Scientist: A tyrosine on one of the target's strands meets both a strand and a helix of our starting minibinder. The target is a DUF6711 family protein from Pumilibacteraceae.

Target sequence: MDFFKVNGKKIKAPTELTVSPEILDKAERTVDGTMVVDIIGTKRKVDVSWEYLSKEDMTTLTKAIGGDKFAEITYHDNATGSLVTMTGRSEGLTYQPHYDWAKGKIMWKSVSVSFTER

Starting binder: GSGSKSIKFNVEYNDDGTVNVLIIAEFKDEDGNNKQVFEEFTMTIEEYEAILENGDPDEEEFKLFEGMPEEEQVEFLIKIMKEALEYQKRLEQ

Here is the predicted structure of the unmutated complex.
């Protein structure tokens, strides 16, 4: 099930969505040489991409991101099988023009954006 | 040869209600050398959204574009962005 929202607005289903956990830890060895790892905390980075977006879909995405410092996103987390909501900072909205020469219209190609958890 | 032309937009949202739109283009120039061009525009979010909604080149501009070498196509796209932004700023007056 493909699902993506930004600030409550449904966005075209991503071609790919990747969650990269940043685990903050502290690792040390005991006197017997065993590695002990303490988890201090985790933050998530969600990378979202679309192979193609129409002008309408791109406008919906950019309006949903808006000018707020942080955005609330909702995505389907494949690891848990559940919808997850995260507040994060949007970074690096990137895209390329794609011309439909027969119609003289721009589409957007290879669209991507990252959300780094607050 | 022009084996690897690319044009990419990178957009960063600022805390003050503006966005920085960076056009990154890679192409070969007239001498066959690889070139990379960066052009940055700062605009309000409203201006950016209007440009996305309304910024298609017209048919005559597309016909000229089709005939351009890669370097000129990149310059044309930058020109179109400049003109679109100027138009939006005039509407705000």
């Amino acid at each position: 099930m493909d699902f993506f929202k930004v600030n409550g607005k449904k966005i075209k289903a991503p071609t790919e969505l990747t969650v990269s956990p940043e685990i903050l830890d502290k690792a040390e060895r005991t006197v017997d040489g065993t590695m002990v790892v303490d988890i201090i905390g985790t933050k998530r980075k969600v990378d979202v991409s679309w192979e193609y977006l129409s002008k309408e879909d791109m406008t919906t995405l950019t309006k949903a991101i808006g000018g707020d410092k942080f955005a609330e996103i909702t995505y389907h987390d494949n690891a848990t099988g559940s919808l997850v909501t995260m507040t994060g900072r949007s970074e690096g909205l990137t895209y390329q023009p794609h011309y439909d020469w027969a119609k003289g219209k721009i589409m957007w190609k290879s669209v991507s954006v990252s959300f780094t958890e607050r | 040869g022009s084996g690897s032309k690319s044009i990419k937009f990178n957009v960063e949202y600022n805390d003050d209600g503006t966005v920085n739109v960076l056009i990154i283009a890679e192409f070969k120039d007239e001498d066959g050398n690889n070139k990379q061009v960066f052009e940055e525009f700062t605009m309000t979010i409203e201006e950016y959204e209007a440009i996305l909604e309304n910024g298609d080149p017209d048919e005559e501009e597309f016909k000229l574009f089709e005939g351009m070498p890669e370097e000129e196509q990149v310059e044309f796209l930058i020109k179109i962005m400049k003109e679109a932004l100027e138009y939006q700023k005039r509407l705000e007056q």

Colleague: That is the target's Y95. The binder's first strand pairs with it and L93, its first helix lies against the target's helix, and its second helix reaches the target's Y99 and W101. All structures and outcomes here are computed, not measured.

Scientist: What does L52E do, in the binder's first helix?

Colleague: Predicted affinity falls sharply. L52 nestles against the target's M58, T62 and W108, and with glutamate no reliable complex emerges. Burying a charge in that mostly nonpolar patch is probably too costly.

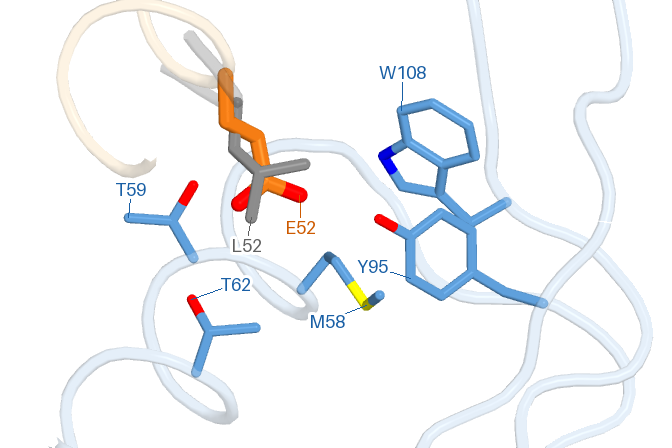
L52E is overlaid on the earlier pose near M58, T62 and W108, with the old side chain gray, the new one orange and target residues blue. Here and below, any dashes link polar atoms that lie close in one sampled model; the text counts only contacts that most of the models share.

Scientist: And F9W, on the first strand?

Colleague: It is predicted to bind far worse. F9 makes a backbone hydrogen bond with the target's Y95 and rests against Y95 and P97. Tryptophan leaves the binding mode uncertain, perhaps because its larger ring does not fit.

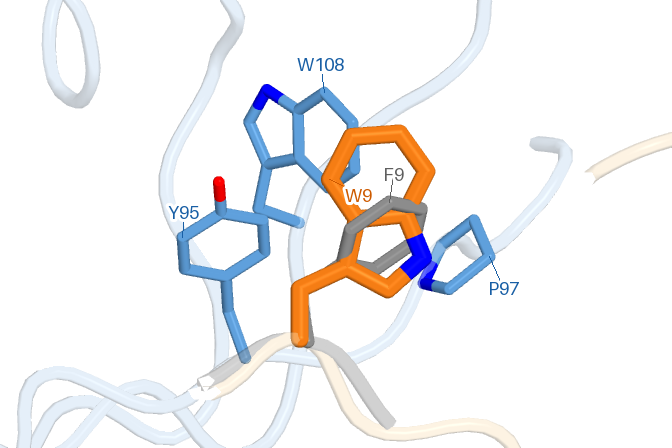
F9W is shown with the target's Y95, P97 and W108.

Scientist: What about I7V, just before that strand?

Colleague: The predicted effect is neutral, so I7 stays. Valine touches the target's P97 as isoleucine does, although the binder's P57 loses contact with the target's I106. The extra carbon seems to matter little.

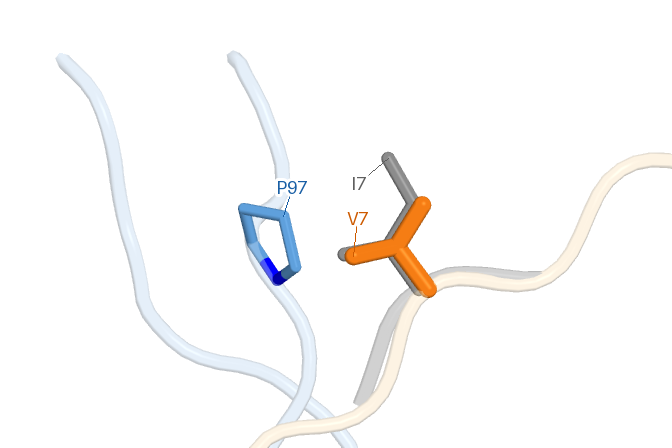
I7V is shown beside the target's P97.

Scientist: How does V11I/E49A/E66K fare, across the strand and both helices?

Colleague: This candidate is far inferior by the score. Position 11 still pairs with the target's L93 and touches Y95, while 49 and 66 still meet the target's K63 and W101, respectively. Some extra packing even appears elsewhere, so the contacts do not explain the drop.

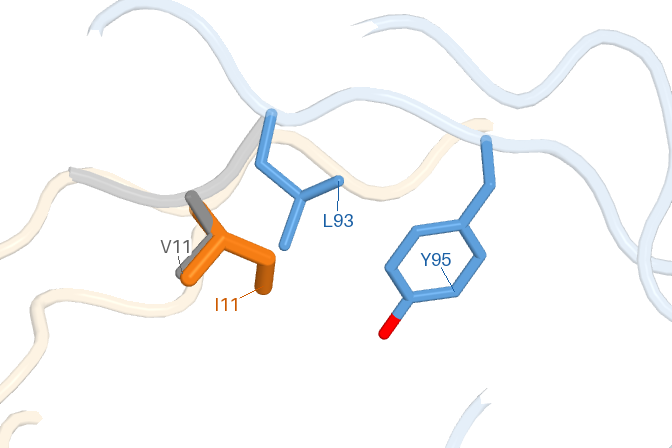
V11I is shown with the target's L93 and Y95.

Scientist: What happens with Y48F/L52R/E53P, all in the first helix?

Colleague: The predicted effect is strongly negative, with no dependable placement on the target. Y48F removes the hydroxyl that bonds to the target's Y95, and L52R puts a charge in the nonpolar patch. E53P gives up a salt bridge to the target's K63 and may distort the helix. Their shares cannot be separated.

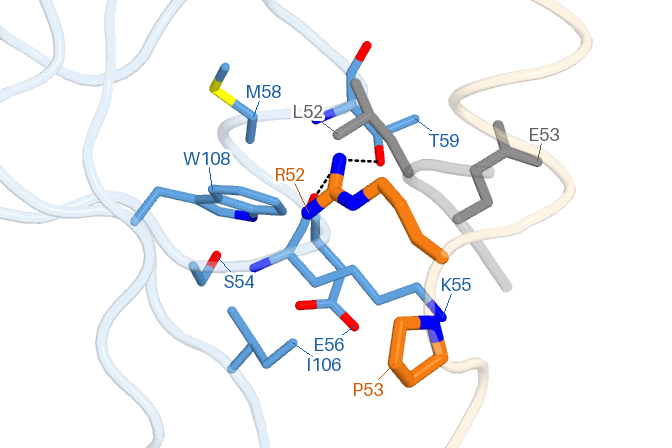
L52R/E53P is shown near the target's K55, M58, T59 and W108.

Scientist: And G55I, in the loop after that helix?

Colleague: Predicted affinity rises, and this becomes the working design. Glycine has no lasting contact, whereas isoleucine lies against the target's I106 and W108 and makes a backbone hydrogen bond to the target's K55. Covering that hydrophobic surface apparently outweighs losing the salt bridge from the binder's D56 to the same lysine.

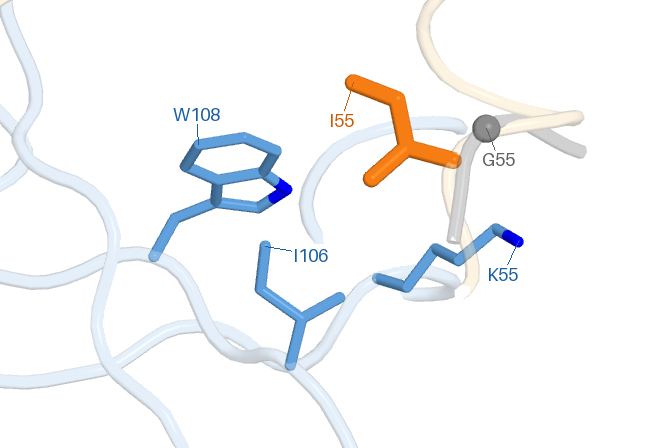
G55I is shown with the target's K55, I106 and W108.

Scientist: What does F9N/Y48N do, in the strand and first helix?

Colleague: It is predicted to bind much worse than the working design, and no clear complex forms. Both rings meet the target's Y95, with F9 also covering P97 and Y48 covering T62. Small polar amides probably cannot replace that packing, though either substitution could dominate.

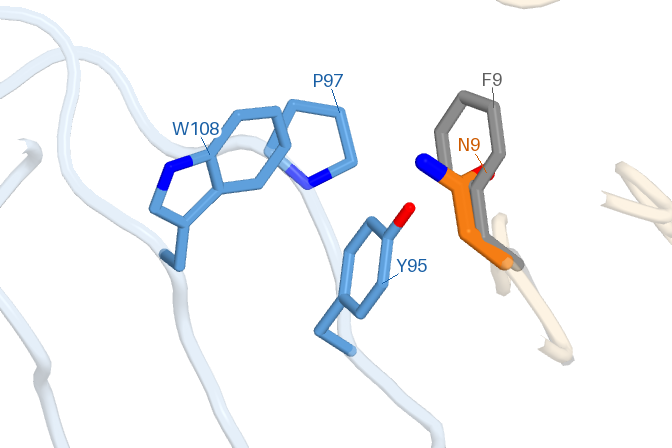
F9N is shown near the target's Y95, P97 and W108.

Scientist: How about L52Q/P57S/E59R, from the first helix through the loop into the second?

Colleague: Predicted affinity drops steeply, and the docking becomes unreliable. In the working design, L52 touches the target's T62 and W108, and P57 its I106. E59 lies along the target's Y99 and W101, with a backbone hydrogen bond to Y99. Making two nonpolar contacts polar is a plausible cause, but the charge reversal may contribute.

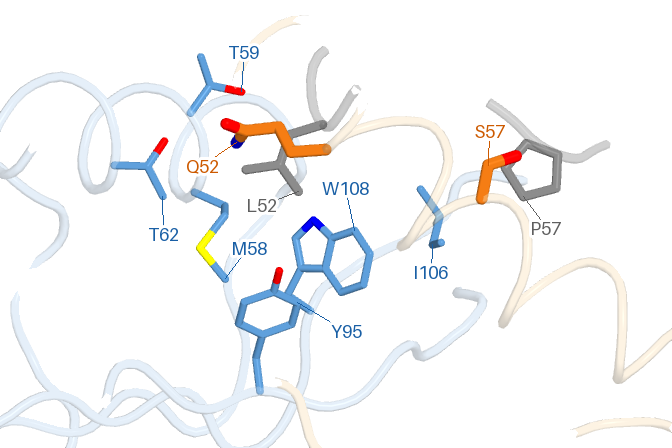
L52Q/P57S is overlaid on the earlier pose near the target's T62, I106 and W108.

Scientist: And E49K/E53T, a helical turn apart?

Colleague: The pair is far inferior by the score, with no settled binding mode. Both glutamates meet the target's K63, E53 through a salt bridge, and E53 also contacts the target's K55 and T59. Removing both acids and adding a lysine may make this face repel those lysines.

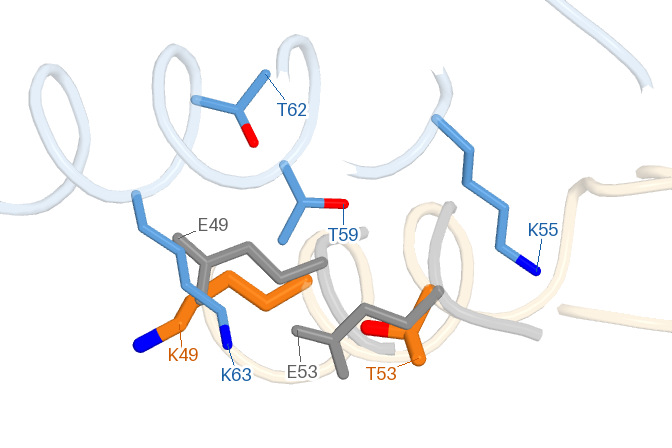
E49K/E53T is overlaid on the earlier pose near the target's K55, T59 and K63.

Scientist: What comes of I7F/K8A/K63R, at the strand's start and in the second helix?

Colleague: The predicted effect is heavily negative. F7 sits more fully on the target's P97 than I7 does. However, A8 only grazes the target's Q96 and R63 only grazes its W101, where the two lysines pack properly. The binder's I55 also slips off the target's I106. These losses together may explain the result.

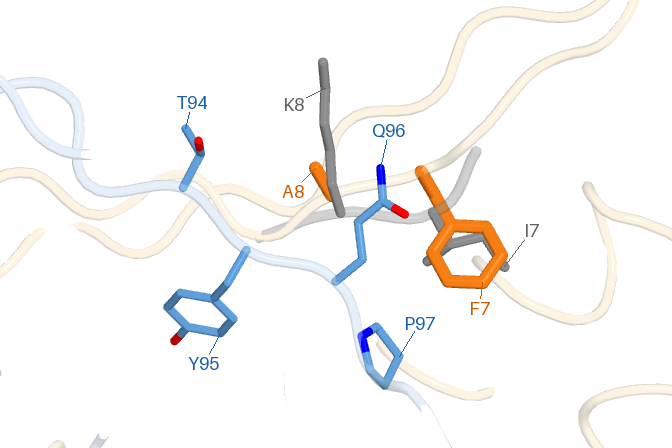
I7F/K8A is shown with the target's Y95, Q96 and P97.

Scientist: What about L52Y, in the first helix?

Colleague: It is predicted to bind far worse. Leucine's fit against the target's T62 and W108 gives way to an uncertain complex. Tyrosine is uncharged, so the site probably also objects to a rigid, bulky ring or its hydroxyl.

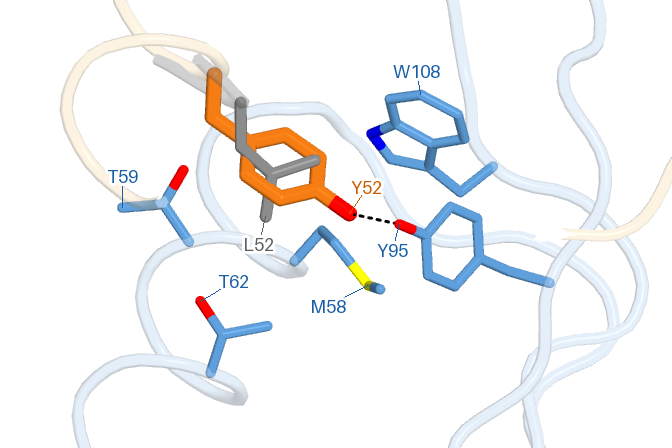
L52Y is shown among the target's M58, T62, Y95 and W108.

Scientist: And I7V/F9P/E59D, around the strand and in the second helix?

Colleague: Predicted affinity falls a long way, with no trustworthy arrangement. I7V alone is neutral in the starting design, and E59D shortens a side chain lying on the target's Y99 and W101. F9P is the likeliest cause, since proline lacks both the aromatic ring and the backbone NH for pairing with the target's Y95, but it is not isolated.

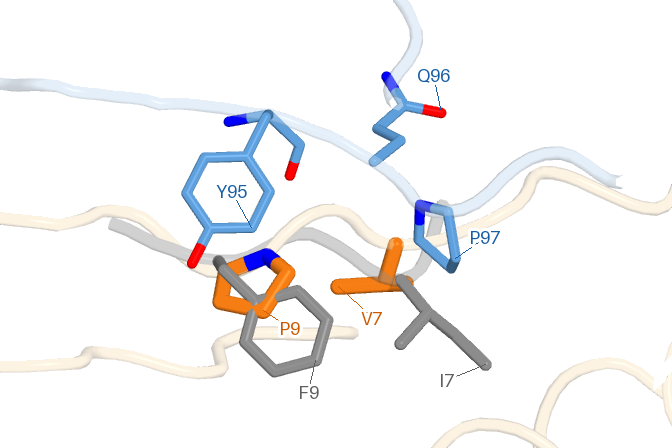
F9P/I7V is overlaid on the earlier pose near the target's Y95, Q96 and P97.

Scientist: How does S2P/L52M/F62W fare, at the N-terminus and in both helices?

Colleague: This candidate is superior by the score and becomes the working design. M52 keeps leucine's contact with the target's W108 and trades T62 for Y95, plausibly because it is nonpolar and flexible. W62 retains phenylalanine's contacts with the target's Y99 and W101 and extends to P97 and H98. Position 2 has no persistent contact either way. No single substitution can claim the gain.

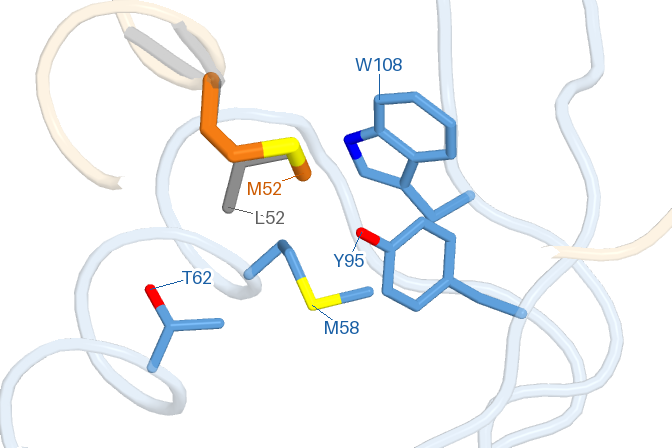
L52M is shown among the target's M58, T62, Y95 and W108.

Scientist: What does Y48F/E49Q do, in the first helix?

Colleague: The predicted effect is positive, and both join the working design. F48 gives up the hydrogen bond to the target's Y95 but stays on its T62. Q49 keeps glutamate's contact with the target's K63 and adds packing and a hydrogen bond to T62. Elsewhere, the binder's M52 reaches the target's M58, P57 gains a backbone bond to its Y99, and Y13 leaves its G66. The hydroxyl and the charge seem dispensable, at least together.

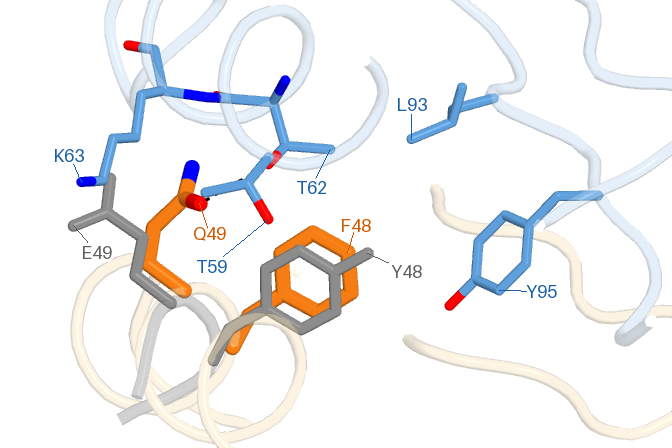
Y48F/E49Q is shown with the target's T62, K63 and Y95.

Scientist: And Q49L, in the same helix?

Colleague: Predicted affinity holds about level, so Q49 stays. Leucine still touches the target's T62 and K63 without the hydrogen bond, while the binder's E53 loses contact with the target's T59. Packing may serve as well as that bond here.

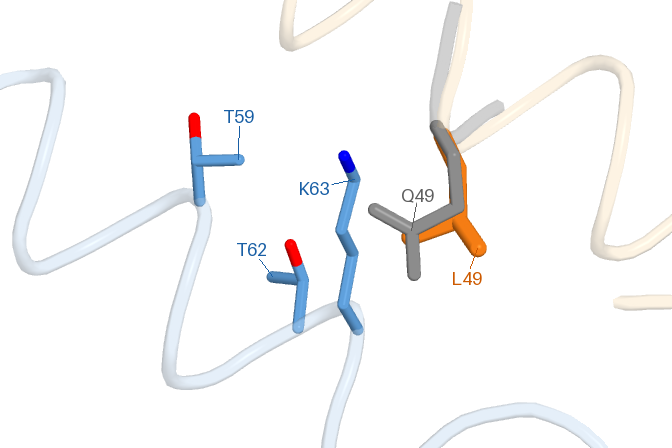
Q49L is shown near the target's T59, T62 and K63.

Scientist: What about D58S, just before the second helix?

Colleague: It is comparable by the score and is not kept. Either side chain only brushes the target's Y99, which suggests a peripheral position. The binder's D15 loses a contact with the target's K69 at no evident cost.

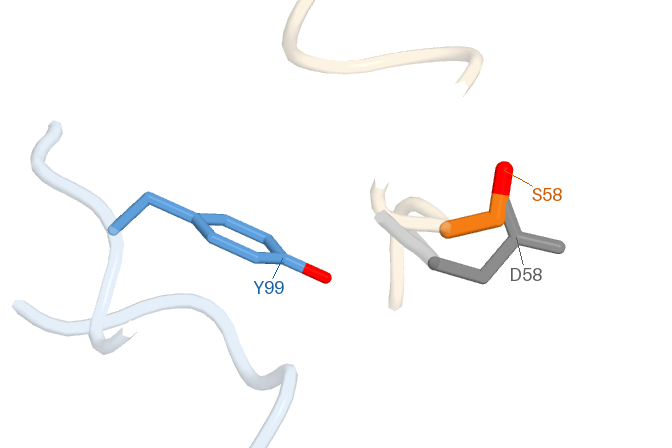
D58S is shown beside the target's Y99.

Scientist: And N10K, on the strand?

Colleague: It is predicted to bind about as well, and N10 remains. Lysine leans on the target's T94 where asparagine makes a hydrogen bond. The binder's D15 gains a salt bridge to the target's K69, while P57 loses its backbone bond to the target's Y99, so the changes may cancel.

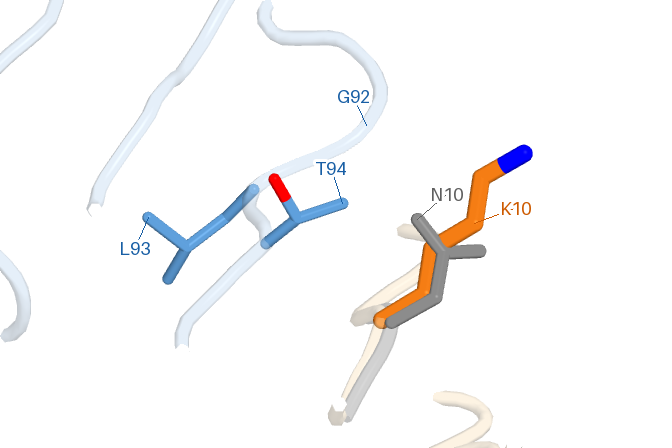
N10K is shown with the target's G92, L93 and T94.

Scientist: What happens with K8I/F9A/E53N, in the strand and first helix?

Colleague: Predicted affinity falls sharply, and no credible complex remains. K8I alters a side chain resting on the target's T94, F9A removes the ring from its Y95 and P97, and E53N removes the charge paired with its K63. The latter two look costly, but the blame cannot be divided.

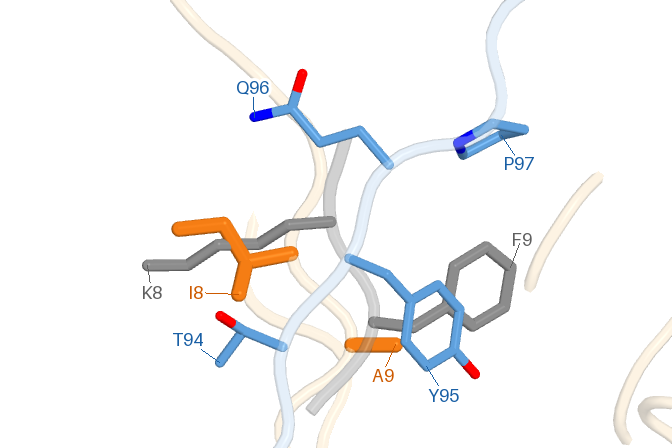
K8I/F9A is shown with the target's T94, Y95 and P97.

Scientist: Which design comes out best overall?

Colleague: The one carrying S2P/Y48F/E49Q/L52M/G55I/F62W. It is predicted to bind far better than the start, with a confidently modelled interface.

Final binder: GPGSKSIKFNVEYNDDGTVNVLIIAEFKDEDGNNKQVFEEFTMTIEEFQAIMENIDPDEEEWKLFEGMPEEEQVEFLIKIMKEALEYQKRLEQ

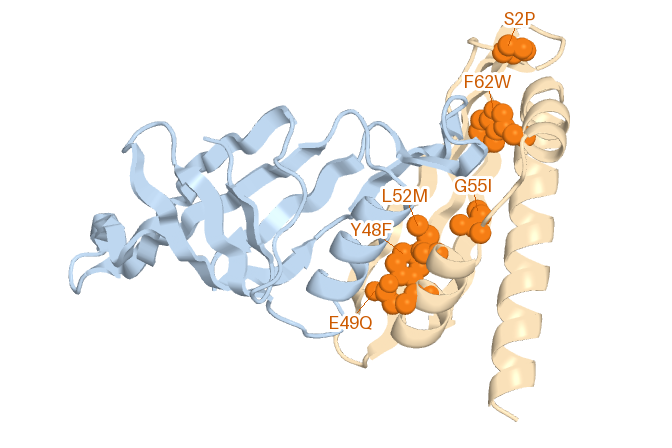
The final complex shows the target in pale blue, the binder in pale orange and the side chains that differ from the start as orange spheres.

Scientist: So what does this target want from a binder?

Colleague: The predictions favor a strand paired with the target's L93 and Y95 through binder positions 11 and 9, with phenylalanine at 9. Every candidate replacing that ring scores far worse, though only tryptophan appears alone. At binder position 52 they favor leucine or methionine against the target's W108, and at 55 an isoleucine covering the target's I106 and W108.

The best design also has aromatic rings at binder positions 48 and 62, on the target's T62 and its P97 to W101 stretch, although those substitutions arrive in combinations. Facing the target's K63, glutamine or leucine serves at 49, and keeping glutamate at 53 looks prudent. Binder positions 10 and 58 appear more tolerant. The predictions argue against charged, polar or aromatic side chains at 52, proline in the pairing strand, and a more positive face opposite the target's lysines.